Student: A target leucine ringed by binder phenylalanines stands out at this site. The target is a Barstar family protein from Mesorhizobium, and the design is a 69-residue minibinder.

Target: MKLAKIEELLCSTQAPHVIQLLRADDEFVHRLEAAGHSVVHLDGASMRAPSQAFVCFGAAFRFPSSVANYAGFEDWMRDLSWLNTPGAGWVVLIRNARHLLGGERSQRDTLLSSLAAIGGDWAKPVSQGEWWGRPAIPFHTLLIG

Starting binder: RRSLDELSPSLRARARRAARRVLRFFGVGAPAVAPVYVDDDDDFVLFEFNGVYYIVFLDDDDFFDVSAR

The predicted pose of the binder on its target:
Amino acid sequence: MKLAKIEELLCSTQAPHVIQLLRADDEFVHRLEAAGHSVVHLDGASMRAPSQAFVCFGAAFRFPSSVANYAGFEDWMRDLSWLNTPGAGWVVLIRNARHLLGGERSQRDTLLSSLAAIGGDWAKPVSQGEWWGRPAIPFHTLLIG
Amino acid sequence: RRSLDELSPSLRARARRAARRVLRFFGVGAPAVAPVYVDDDDDFVLFEFNGVYYIVFLDDDDFFDVSAR
């Protein structure tokens, strides 16, 4: 499988944080899960507007409360403390990605820029005392199709 | 990491064609940004546009010649 380099990139905390592929097979996804990634699945065709994206992300990541704007969305996405910490990092896997916010290029760019920034924030260890700290954790968004 | 210019002329042409077709498929016009990386073991190029990194395999071109037409 020609995707071994992508698997390597997904184990890094560094950019690139948002990656677009034309295609990927189920074996690739199974390898990510077997390697210890928390792979969170979303359907780009179900997220035609930012409000739908916030709802879909909220369901997929089990947000503690609904979000209405990017500030709230980003706050939850930088936290995720209610979920088990991934062994190899987060992978937001969005299928049908060409349809993601498909009618509004600027809205699509805003969401993906937000996800890139979130990945960059996860790359920074958080030190808030001896028992609150969090190491740098890989966080990537993988767009398929 | 290798630049696109380090490929043979035929591979470079194939890489540019595949990249153009994939980027067009995703609604990205002709890229103003030069390729960031070429991986000669996996035959792909990597492009960055607005914070999104497009990974385009040389055989992605085959997808458009057979299935999409």

How do they meet?

Tutor: That leucine is target L22, against binder F25, F26, F63 and F64. The binder's third strand pairs with the backbone of target V18 and Q20. All structures and outcomes here are computed predictions, with no assay behind them. Each candidate is compared with the parent, the best design so far.

Student: Binder L46, in the second strand, has no steady target contact. How does binding shift, if at all, with L46M?

Tutor: It is predicted to shift upward, and this becomes the parent. M46 has no steady contact either, but binder F26 gains target L21, and binder D42 reaches target K2 and K5. The effect may be indirect.

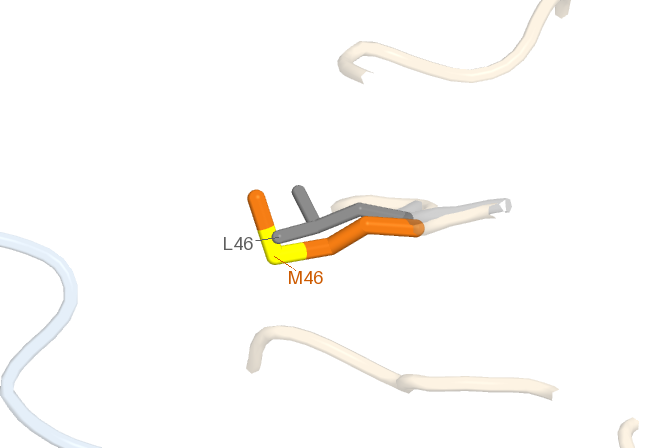
Close-up of L46M, old side chain gray and new orange, with no target residue (otherwise blue) near enough to draw. These views use one predicted model apiece and draw its polar contacts as dashes; the text follows the consensus of the predictions, so the two can differ.

Student: Binder F57, in the third strand, rests on target L3 and I6. Does F57P favour binding or disfavour it?

Tutor: Disfavours it, in the prediction. P57 meets target M1 and L22 instead, and binder F25 and F26 lose target R98. Proline lacks both the aromatic ring and a backbone NH, so it probably suits this strand poorly.

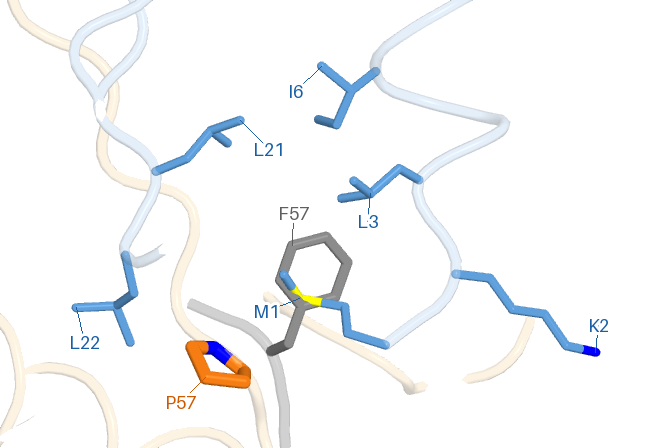
F57P beside target M1, L3, I6 and L22.

Student: Binder A15, in the first helix, makes no lasting target contact. What's the verdict on A15V?

Tutor: Indifferent: no real predicted change, so the parent stays. Valine doesn't engage the target either, which presumably explains it.

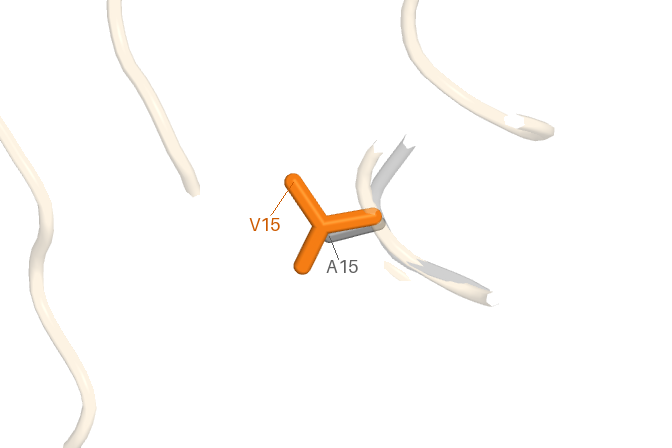
A15V, with no target residue near enough to draw.

Student: Binder D42 touches target K2 and hydrogen-bonds to the K5 backbone, Y53 lies on target P16 in the strand pairing, and F63 covers target L22. What would you anticipate from D42S, Y53L and F63L together?

Tutor: A large predicted decline. L53 keeps the pairing and adds target I19, but S42 and L63 both disengage. Those losses may be the cost, though no single substitution can be blamed.

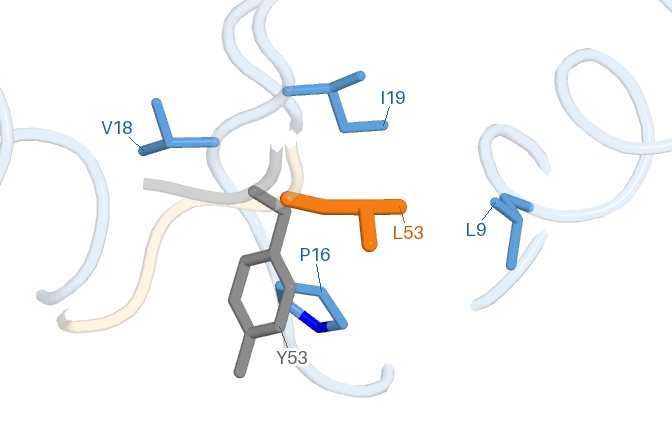
Y53L with target L9, P16, V18 and I19.

Student: Binder F25, in the first helix, lies against target L22 and R98. How does binding shift with F25Y?

Tutor: Downward, as modelled. Tyrosine keeps both neighbours, but its hydroxyl gains no hydrogen bond to the target, and bonds from binder D42 to target K5 and binder D59 to target R23 disappear. The local contacts don't explain the decline.

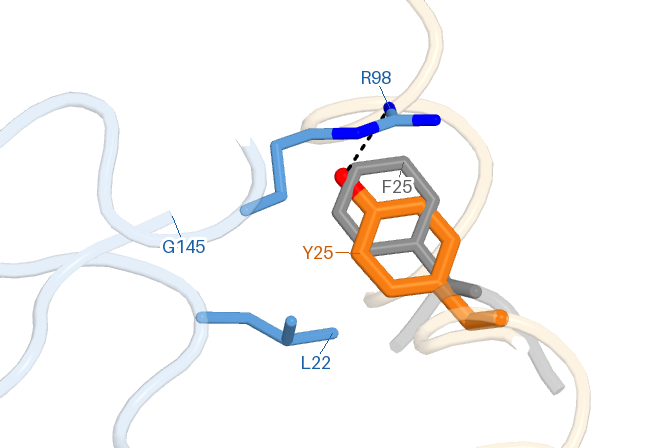
F25Y with target L22, R98 and G145.

Student: Binder V22, in the same helix, only grazes target L22. Does V22L favour binding?

Tutor: It strongly disfavours predicted binding. The new leucine does settle against target L22, but binder F26 loses target L21, and binder D59 loses its salt bridge to target R23. Extra bulk may displace the neighbours.

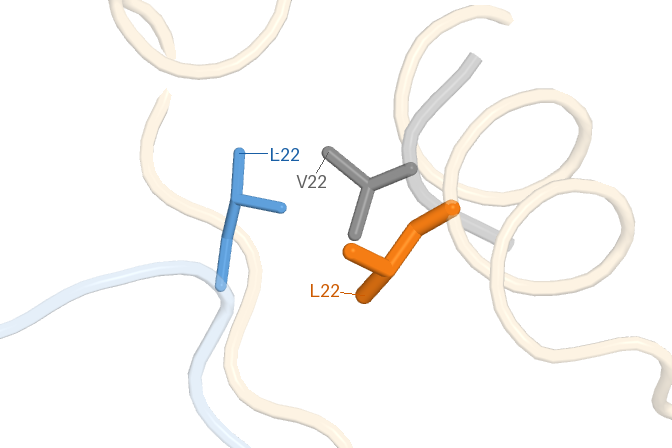
Binder V22L beside target L22.

Student: Binder F25 meets target L22 and R98, D43 in the second strand has no steady partner, and I55 in the third touches target I6, I19 and L21. What's the verdict on F25Y, D43G and I55V together?

Tutor: Favorable: stronger predicted binding, and all three join L46M in the parent. Y25 now hydrogen-bonds to target R98. V55 gives up target I19 but keeps I6, L21 and the pairing with Q20. Binder D41 and D42 gain hydrogen bonds to target K2 and A4, and binder F44 reaches target I6. Glycine may let the adjoining loop settle closer. Since F25Y alone fares worse, context seems to matter, but the credit can't be divided.

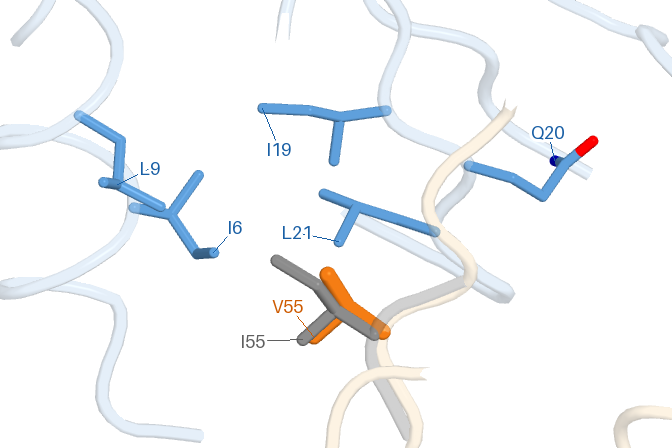
I55V with target I6, I19, Q20 and L21.

Student: In this parent, binder V22 skims target L22, D39 leans on target K5, and the D41 backbone bonds to target K2. What would you expect from V22F, D39V and D41E?

Tutor: A steep decline in computed binding. F22 reaches target Q20, L21 and L22, but V39 and E41 lose their contacts, and binder D42 lets go of target K2, A4 and K5. Crowding in the helix, a disturbed loop, or both could be responsible.

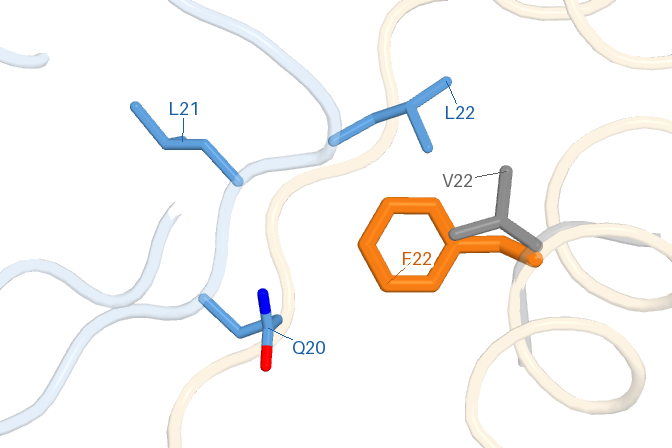
V22F against target Q20, L21 and L22.

Student: Binder D40 sits in that loop without a steady target contact. Does binding shift with D40E?

Tutor: It shifts far downward in the prediction. E40 has no steady contact either, yet the binder loses contacts with target R98, R23 and L22. The shorter aspartate may support the loop's shape, but nothing at the interface directly explains this.

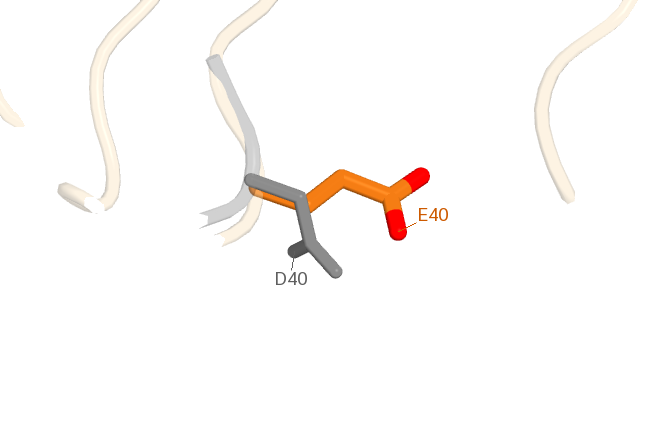
D40E, with no target residue within drawing range.

Student: Binder F57 now rests on target M1 and L3. Does F57Y favour binding or disfavour it?

Tutor: Neither, it seems from the prediction, so F57 stays. Tyrosine keeps those contacts and hydrogen-bonds to the backbone of target K2. That bond may only repay the cost of taking the hydroxyl out of water.

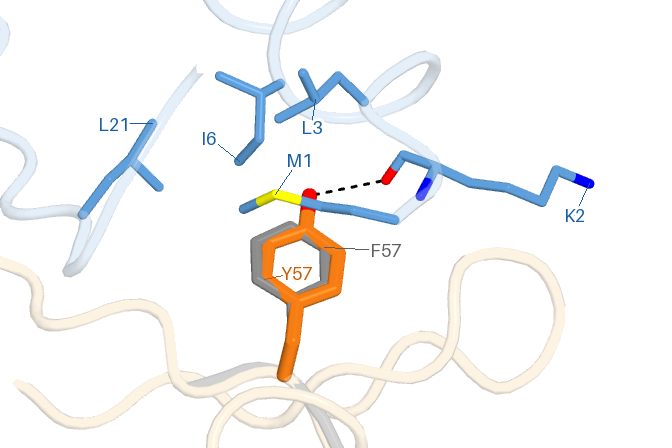
F57Y with target M1, K2 and L3.

Student: Binder D39, in the first strand, lies against target K5. What's the verdict on D39S?

Tutor: Indifferent: predicted binding is about the same, and the parent stands. Serine only brushes K5, and some contacts with target I6, L22 and R23 drop away. The charge here appears dispensable.

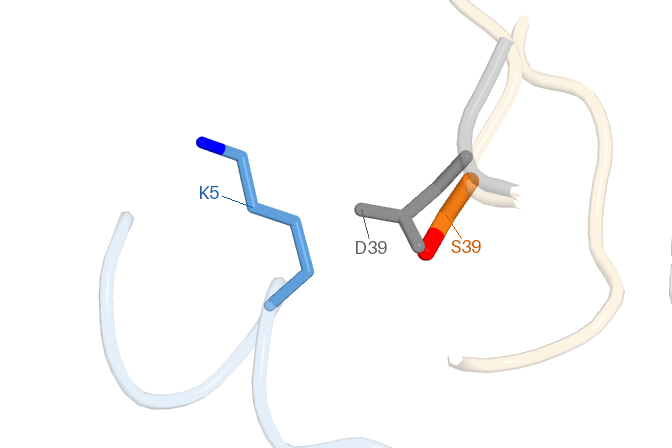
D39S beside target K5.

Student: Binder V22 grazes target L22, F49 has no steady target contact, and F64 in the second helix presses on target L22. What would you anticipate from V22F, F49H and F64E?

Tutor: A large decline in modelled binding. F22 scarcely reaches target Q20, H49 just brushes target R105, and E64 disengages. Binder F26 also loses target L22 and G145. A carboxylate is a poor partner for leucine, so uncovering target L22 is a plausible cause, though the substitutions aren't separated.

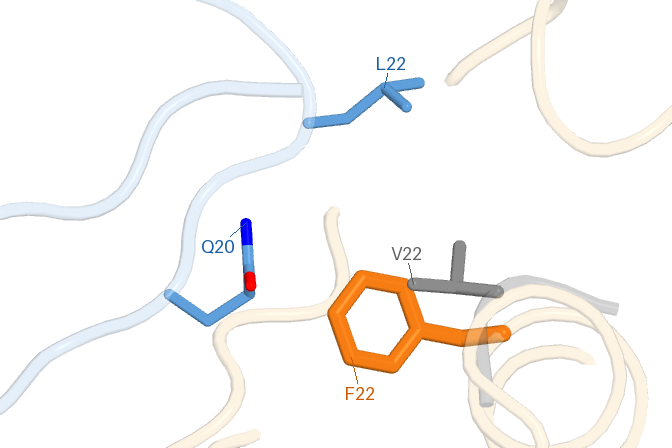
V22F with target Q20 and L22.

Student: Binder F26 nestles among target Q20, L22, R98 and G145. Its backbone and that of G27 bond to target R105, while F57 touches target M1 and L3. How does binding shift with F26W, G27S and F57Y?

Tutor: Downward, by prediction. W26 hydrogen-bonds to the target G145 backbone but loses R98 and R105. S27 keeps its bond, and Y57 trades target L3 for K2. As F57Y alone is neutral, suspicion falls on the other two, perhaps on an oversized tryptophan.

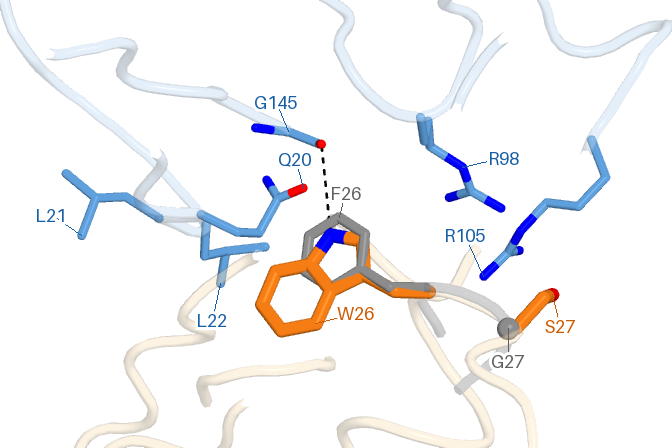
F26W and G27S with target Q20, L22, R98, R105 and G145.

Student: Binder F26 and G27 have those same contacts, and loop residue N50 lightly touches target D109. Do F26H, G27D and N50R together favour binding?

Tutor: They disfavour it, as computed. R50 forms a salt bridge with target D109 and D27 keeps the bond to target R105, but H26 holds only target Q20 and L22. The bridge probably can't make up for a smaller, more polar ring, though that isn't isolated.

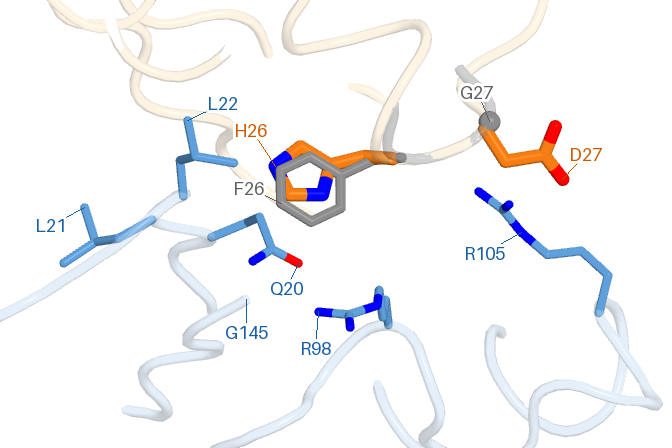
F26H and G27D with target Q20, L22, R98 and R105.

Student: Binder A18 has no steady target contact, M46 now grazes target I6 and L9, and F63 covers target L22. What's the verdict on A18N, M46L and F63Y?

Tutor: Unfavorable: much weaker predicted binding. N18 stays off the target, L46 skims target P16, and Y63 keeps target L22, while several binder contacts with target K2 and K5 vanish. Undoing L46M may contribute, as may asparagine's poor fit in helices.

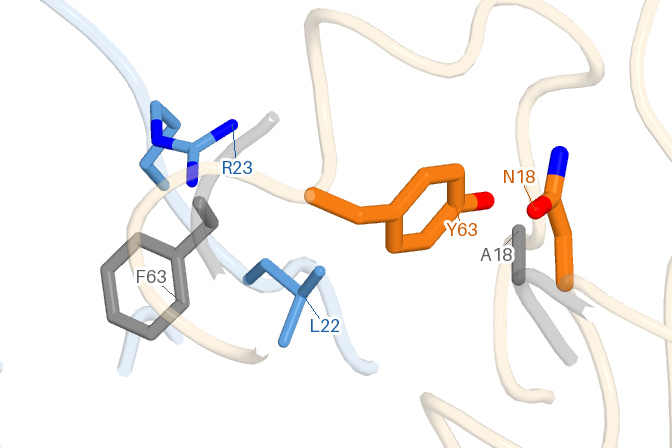
F63Y and A18N with target L22 and R23.

Student: Binder D42 holds target K2, A4 and K5, V55 touches target I6 and L21, and D60 meets target L22 and forms a salt bridge with R23. What would you expect from D42P, V55A and D60G?

Tutor: A sharp predicted decline. P42 and G60 lose their target contacts, and A55 retains only the backbone pairing with target Q20. Hydrogen bonds, hydrophobic packing and a charge pair go at once, and any of them could matter.

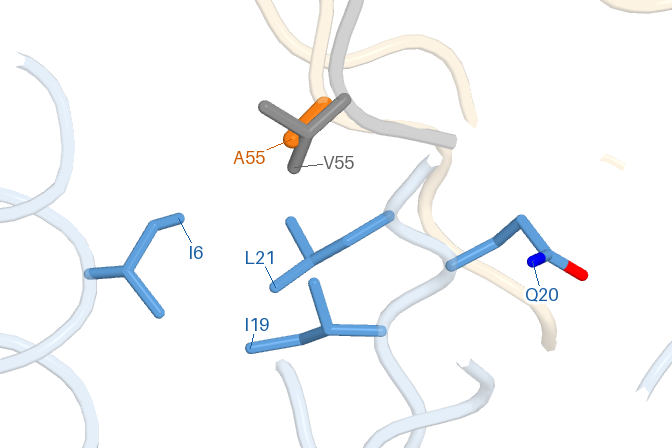
V55A with target I6, I19, Q20 and L21.

Student: Which design comes out best overall?

Tutor: The one carrying F25Y, D43G, L46M and I55V. It is predicted to bind far better than the start, with a confidently modelled interface.

Final binder: RRSLDELSPSLRARARRAARRVLRYFGVGAPAVAPVYVDDDDGFVMFEFNGVYYVVFLDDDDFFDVSAR

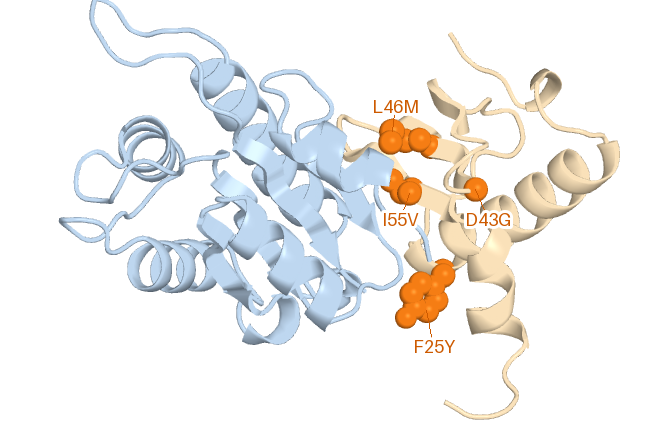
The final complex, target pale blue and binder pale orange, with side chains that differ from the start as orange spheres.

Student: So what does this target want from a binder?

Tutor: The predictions favor a strand paired with target V18 and Q20, with a branched hydrophobic residue at binder 55 for target I6 and L21, and phenylalanine or tyrosine at 57. Methionine is preferred to leucine at binder 46.

Around target L22 they favor aromatic rings: phenylalanine at binder 26, 63 and 64, and at 25 a tyrosine that is supported only alongside G43 and V55. Binder D42 suits the backbone of target A4 and K5, and binder D60 pairs with target R23. Much of this rests on grouped substitutions, so individual roles are inferred.

They argue against leucine or phenylalanine in place of binder V22, proline at 57, lengthening D40, and giving up hydrophobic packing for a new polar contact.